The binder covers a patch of a NUDIX domain-containing protein from Nonomuraea made up of a helix, the acidic loop leading into it, and neighboring strands. The patch mixes small hydrophobic side chains with charged ones, and the binder is a nanobody (VHH) of 118 residues.

Target sequence: MTRRIDFYNDPQAPAVNSPVPSVNVVVTNEAGHILMIRCSDNDNWALPGGAIDLGESIPAAAVRETLEETGITCEVTGLVGTYSDPNHVILYTSNGEVRQEFSIVLTARAVAGEPTTSAESREVSWVPRDEMTNYRMDRSMSLRISHYLQSDGSRGPHIG

Starting nanobody: QVQLVESGGGLVQAGGSLRLSCAASGSISSIDIRGWYRQAPGKERELVAAILIIKDKRYYADSVKGRFTISRDNAKNTVYLQMNSLKPEDTAVYYCAALPSDSPGFYWGQGTQVTVSS

Numbering runs sequentially along each chain and follows no antibody scheme. At the start, CDR1 lies near target S57, A60 and V63, while CDR2 reaches from target D53 in the loop to E68 in the helix. CDR3 bridges the helix and the strand holding target T73 to V76, with framework Y37 alongside. Structures and binding changes alike come from a computational model and are not measured. Each step mutates the baseline, meaning the best design so far.

## Step 1: S101G+S103I

In CDR3, S101 only grazes target S57, and S103 is just in reach of target P59. Replacing both is predicted to destabilize the complex severely, and the starting design remains the baseline. The mutant cannot be placed on the target with confidence, so there are no contacts to interpret. A flexible glycine and a bulky isoleucine may together disturb the loop's shape.

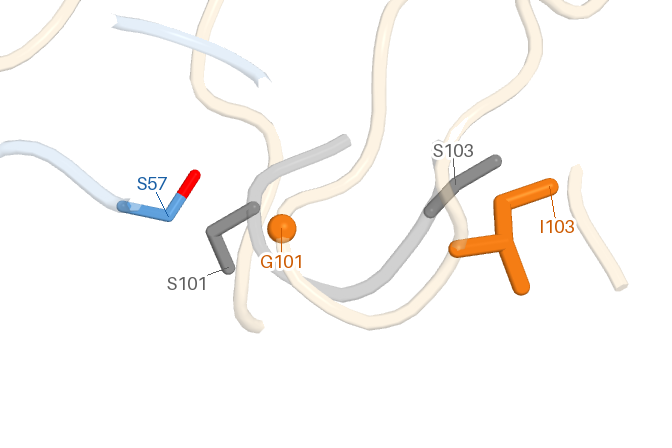
S101G+S103I near target S57, with old side chains in gray, new ones in orange and target residues in blue. In every panel, a dashed line is a polar contact in that particular model; the text counts only contacts that most of the models share.

## Step 2: P104L+G105R

CDR3 residue P104 rests on target V76 and shares a backbone hydrogen bond with it, while G105 hardly reaches target E75. The mutant is expected to be a stronger binder and becomes the baseline.

L104 lies against target P59 and V76, without the backbone bond, and R105 lies along target E75, though near the like-charged target R109. Broader hydrophobic contact and a positive side chain beside a glutamate plausibly outweigh the costs, which include R45's hydrogen bond to target V111 and L99's contact with target A60.

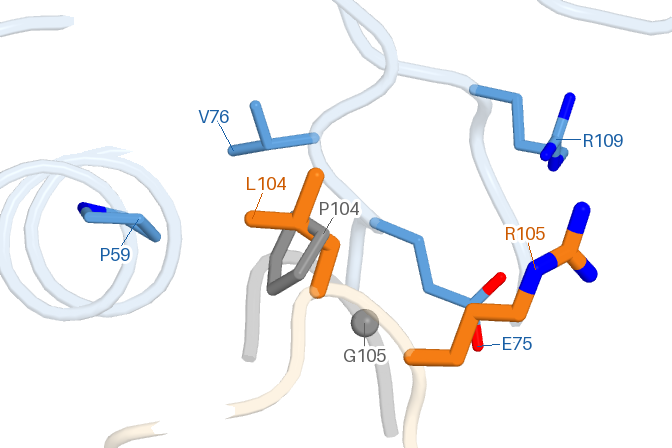
P104L+G105R with target P59, E75, V76 and R109.

## Step 3: I54L+R105P

I54 in CDR2 sits against target G55, and R105 against target E75. This pair comes out far behind in the prediction and is dropped. Binder L54 keeps the glycine contact, but P105 scarcely meets target E75, and L104 loses target V76. Proline, which restricts the backbone and lacks arginine's reach, is the likelier cause, though it is not tested alone.

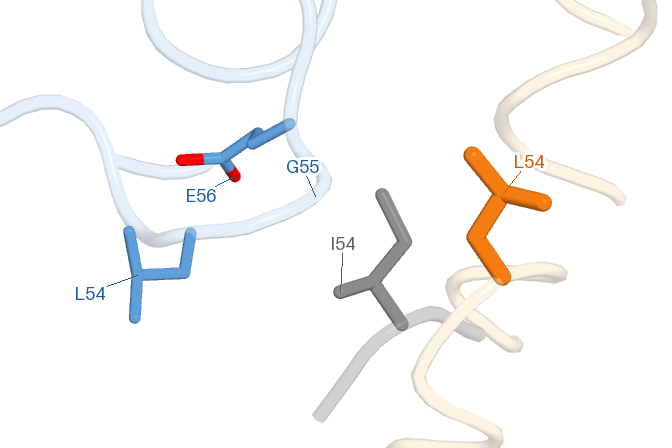
Binder I54L with target L54, G55 and E56.

## Step 4: I54L+F106Y

I54, on target G55, now changes along with CDR3's F106, which covers target V63, T73 and E75 and makes a backbone hydrogen bond to the last. The mutations are predicted to impair binding, so the baseline stands. Both new residues keep the old contacts, although D32 loses its hydrogen bond to target S57. The contacts explain little here, but tyrosine's hydroxyl may be costly to bury.

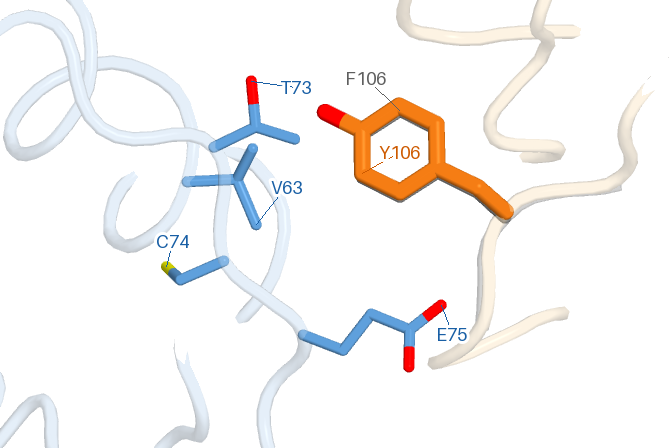
F106Y with target V63, T73, C74 and E75.

## Step 5: D32Y+Y59G

D32 in CDR1 hydrogen-bonds to target S57 and touches target A60. Y59 in CDR2 leans on target L67 and E68, hydrogen-bonding to the glutamate. A weaker binder is expected, and neither mutation is kept. Y32 retains only the alanine contact, and G59 has no lasting contact at all. Removing a ring that supplies both packing and a polar bond probably contributes to the loss.

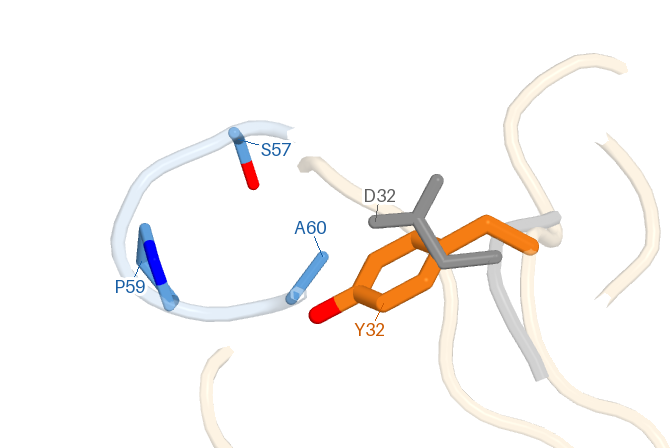
D32Y with target S57, P59 and A60.

## Step 6: L52I+K55R

Within CDR2, L52 contacts target R64, and K55 forms a salt bridge with target D53. These conservative changes are predicted to stabilize the complex, and both join the baseline.

I52 still meets target R64. R55 preserves the salt bridge and also lies against that arginine, as flat guanidinium groups can despite their shared charge. The added packing may account for the gain, even though the D32 bond to target S57 and the K57 salt bridge to target E68 disappear.

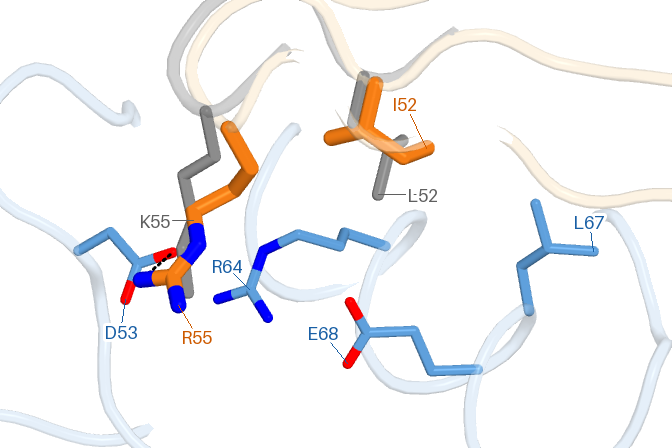
L52I+K55R with target D53, R64, L67 and E68.

## Step 7: D32L+R55T

D32 now touches just target A60, while R55 engages target D53 and R64. The combination is predicted to be damaging and is set aside. L32 merely brushes target S57 and A60, and T55 brushes target L54. Framework L47 gains contact with target L67, but binder I54 and L99 lose target E56 and V63, respectively. The missing salt bridge is a likely cause, since threonine is short and uncharged.

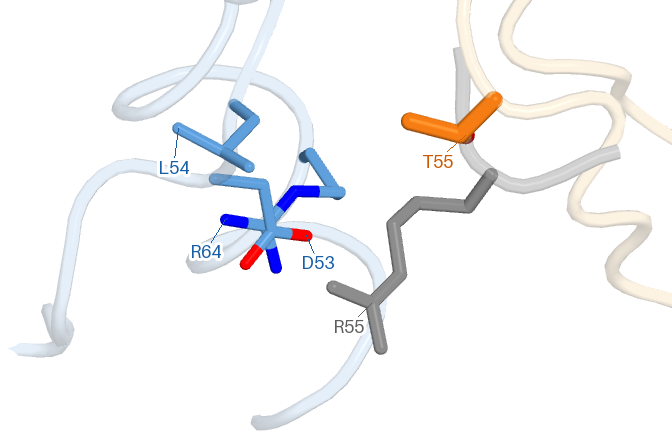
R55T with target D53, L54 and R64.

## Step 8: D32T+A50L

D32 rests on target A60, and A50 in CDR2 has marginal contact with target L67. The prediction puts the mutant far behind, leaving the baseline unchanged. T32 nearly loses the alanine, whereas L50 presses against target L67. That trade does not explain so large a drop, although leucine might crowd a space suited to a small residue.

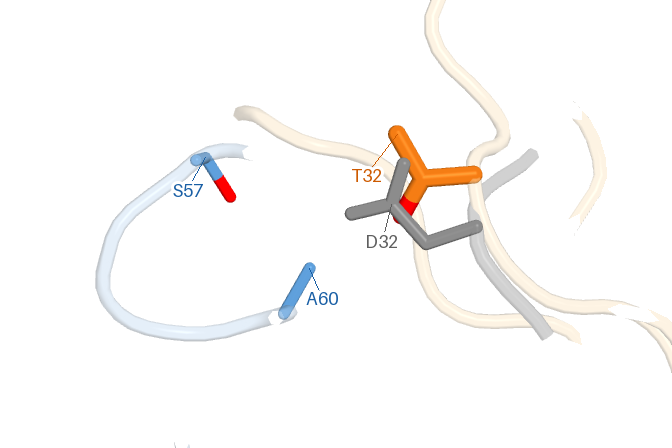
D32T with target S57 and A60.

## Step 9: L104I+F106H

L104 spans target P59 and V76, and the F106 ring sits on target V63 and T73. Changing them is predicted to impair binding greatly, and both mutations are discarded. I104 loses target V76, and H106 loses target T73 while adding a hydrogen bond to target E75. In CDR2, packing against target D53 passes from R55 to I54. The new polar bond apparently cannot make up for thinner hydrophobic coverage of the strand.

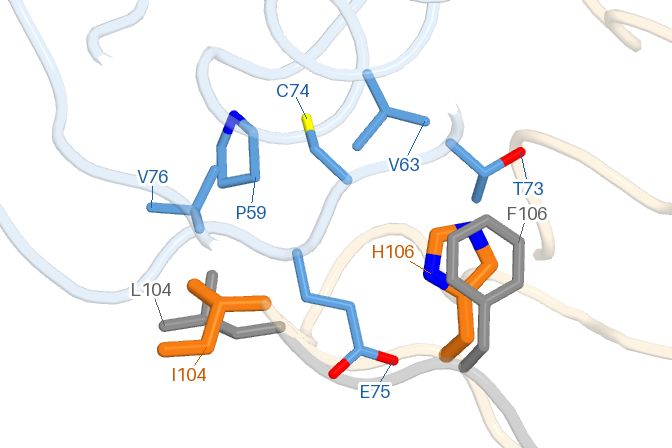
L104I+F106H with target P59, V63, T73, C74, E75 and V76.

## Step 10: D32A+I54L

D32 contacts target A60, and I54 lies over target G55 and E56. This pair is predicted to improve binding and is carried forward as the baseline.

A32 only skims target A60. Binder L54 settles on target D53 and E56, R55 gives up its packing on target D53, and S101 gains a backbone hydrogen bond to target S57. Removing a negative charge near an acidic loop may help, as may the leucine's fit. The result also suggests that the partners of I54L drove the losses in steps 3 and 4, though CDR2 has changed since then.

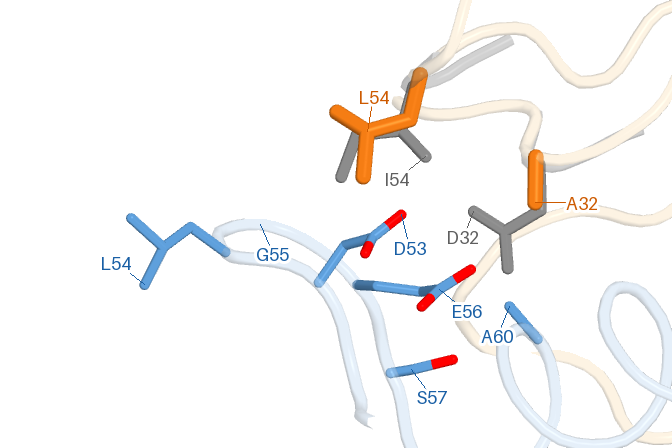
D32A+I54L with target D53, L54, G55, E56, S57 and A60.

## Step 11: R58T+D102N

Neither R58 in CDR2 nor D102 in CDR3 has a persistent contact with the target. The mutations are predicted to be tolerated, with no clear gain, so the baseline is retained. T58 and N102 also stay off the target, which probably explains why removing these charges matters so little.

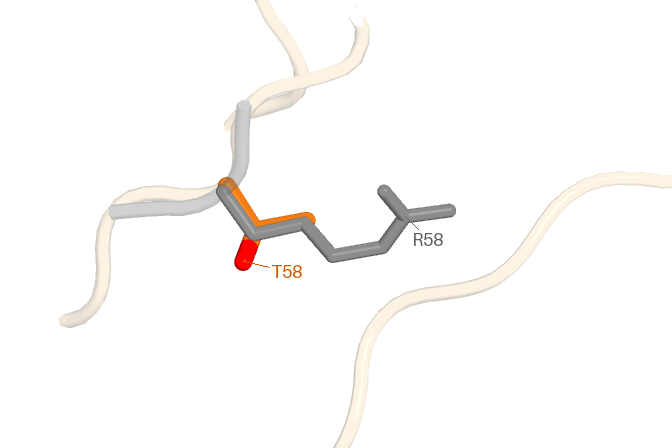
R58T, with no target residue near enough to draw.

## Step 12: L54F+L104V

Binder L54 touches target D53 and E56, and L104 touches target P59 and V76. The variant is expected to be a weaker binder and is not adopted. F54 and V104 keep the same partners, so the contacts do not show why. The ring may be too bulky for the acidic loop, or valine may fill its site less snugly.

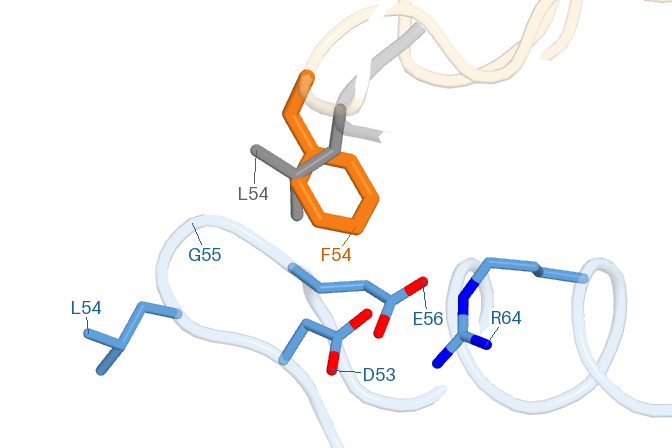
Binder L54F with target D53, L54, G55, E56 and R64.

## Step 13: S30L+D102N

S30 in CDR1, like D102, has no regular partner on the target. The mutant comes out about level in the prediction, and the baseline holds. Neither L30 nor N102 forms a steady contact, so the added hydrophobic side chain presumably has nothing to cover.

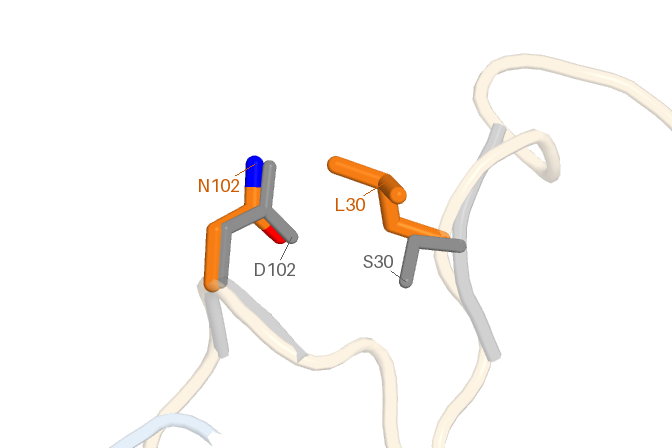
S30L+D102N, with no target residue close enough to show.

## Step 14: I28V+I53V

I28 in CDR1 and I53 in CDR2 make no sustained contact with the target. Predicted binding is essentially unchanged, and the isoleucines stay. The valines do not engage the target either, and trimming a carbon from each side chain seems to leave the neighboring contact residues adequately supported.

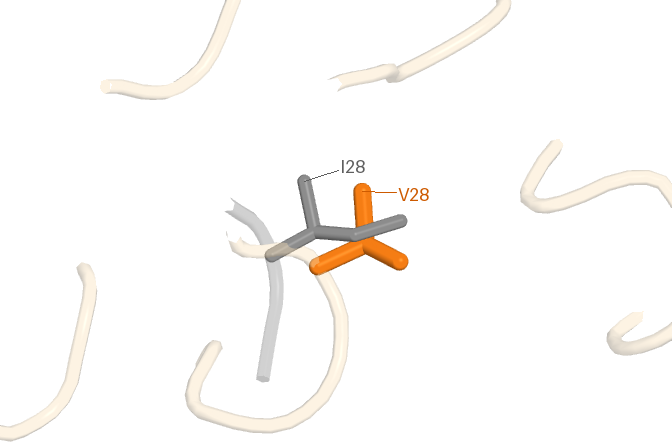
I28V, with no target residue in drawing range.

## Step 15: A32D+R105G

These mutations restore starting residues in place of A32, which grazes target A60, and R105, which lies along target E75. They are predicted to destabilize the complex sharply and are rejected.

D32 regains its hydrogen bond to target S57 and its packing on target A60, but S101 loses its own bond to that serine, and G105 hardly meets target E75. Together with step 3, this suggests that the arginine matters, although neither step isolates it.

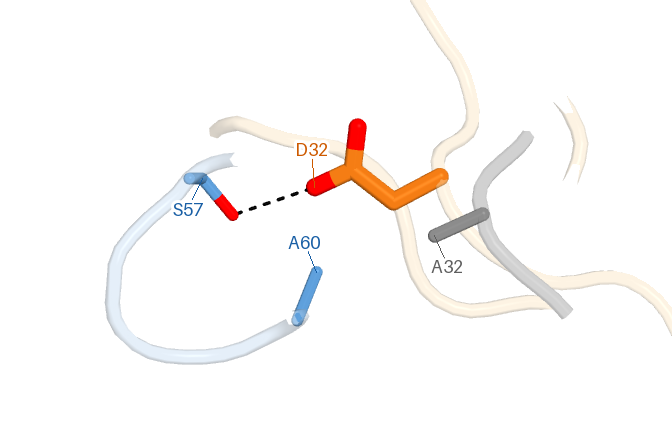
A32D with target S57 and A60.

## Step 16: I28V+P100L

I28 and CDR3's P100 both lack a steady target contact. The pair is predicted to be roughly neutral and is not carried forward. V28 and L100 likewise find no partner, suggesting that CDR3 does not depend on proline's rigidity at this position.

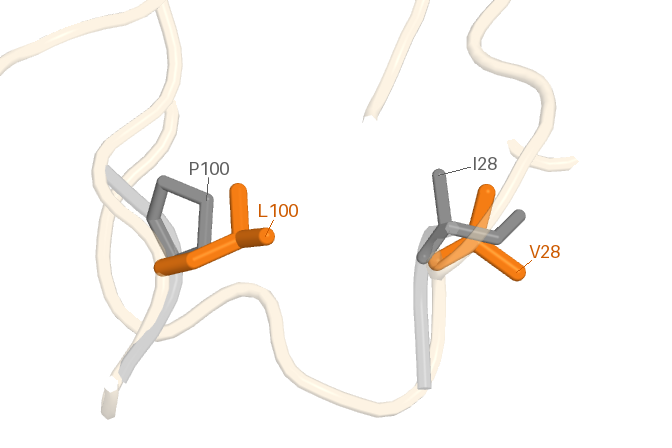
I28V+P100L, with no target residue close enough to appear.

## The final design and what the target favors

The best design is the baseline from step 10, carrying D32A+L52I+I54L+K55R+P104L+G105R. It is expected to be a much stronger binder than the starting nanobody, and its interface is predicted with confidence.

Final nanobody: QVQLVESGGGLVQAGGSLRLSCAASGSISSIAIRGWYRQAPGKERELVAAIIILRDKRYYADSVKGRFTISRDNAKNTVYLQMNSLKPEDTAVYYCAALPSDSLRFYWGQGTQVTVSS

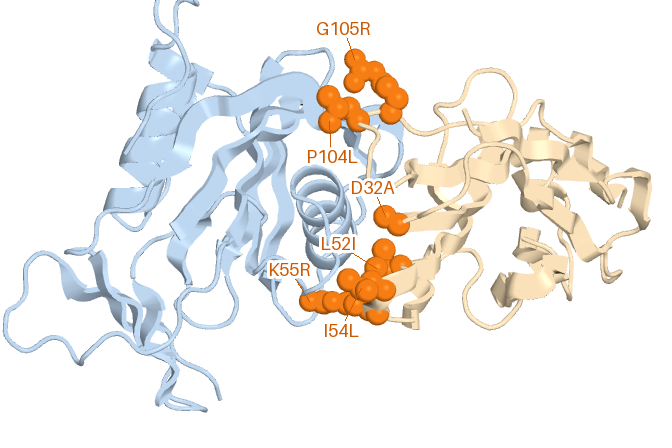
The final complex, with the target in pale blue, the binder in pale orange and side chains that differ from the start as orange spheres.

Because the mutations come in pairs, preferences at single positions are inferences. In CDR3, the predictions favor leucine at 104 across target P59 and V76, arginine at 105 along target E75, and phenylalanine at 106 over target V63 and T73. I33 and L99 also cover target V63, and Y37 meets target T73 and A112, but these binder positions are untested.

In CDR2, the predictions favor aliphatic side chains beside polar anchors. I52 rests on target R64, and binder L54 on target D53 and E56. R55 forms salt bridges with target D53 and E68 in the final model, and Y59 hydrogen-bonds to the same glutamate. In CDR1, a small, neutral alanine at 32 appears suitable, perhaps by leaving target S57 available to S101. The changes tried at binder positions 28, 30, 53, 58, 100 and 102 offer little.

The predictions argue against glycine or proline at 105, more polar rings at 106, beta-branched residues at 104, added bulk at 50 or 54, shortening 55 or 59, and S101G+S103I. Overall, they favor a binder with closely fitted hydrophobic side chains over the helix and strand, and long, positively charged ones beside the target's acidic residues.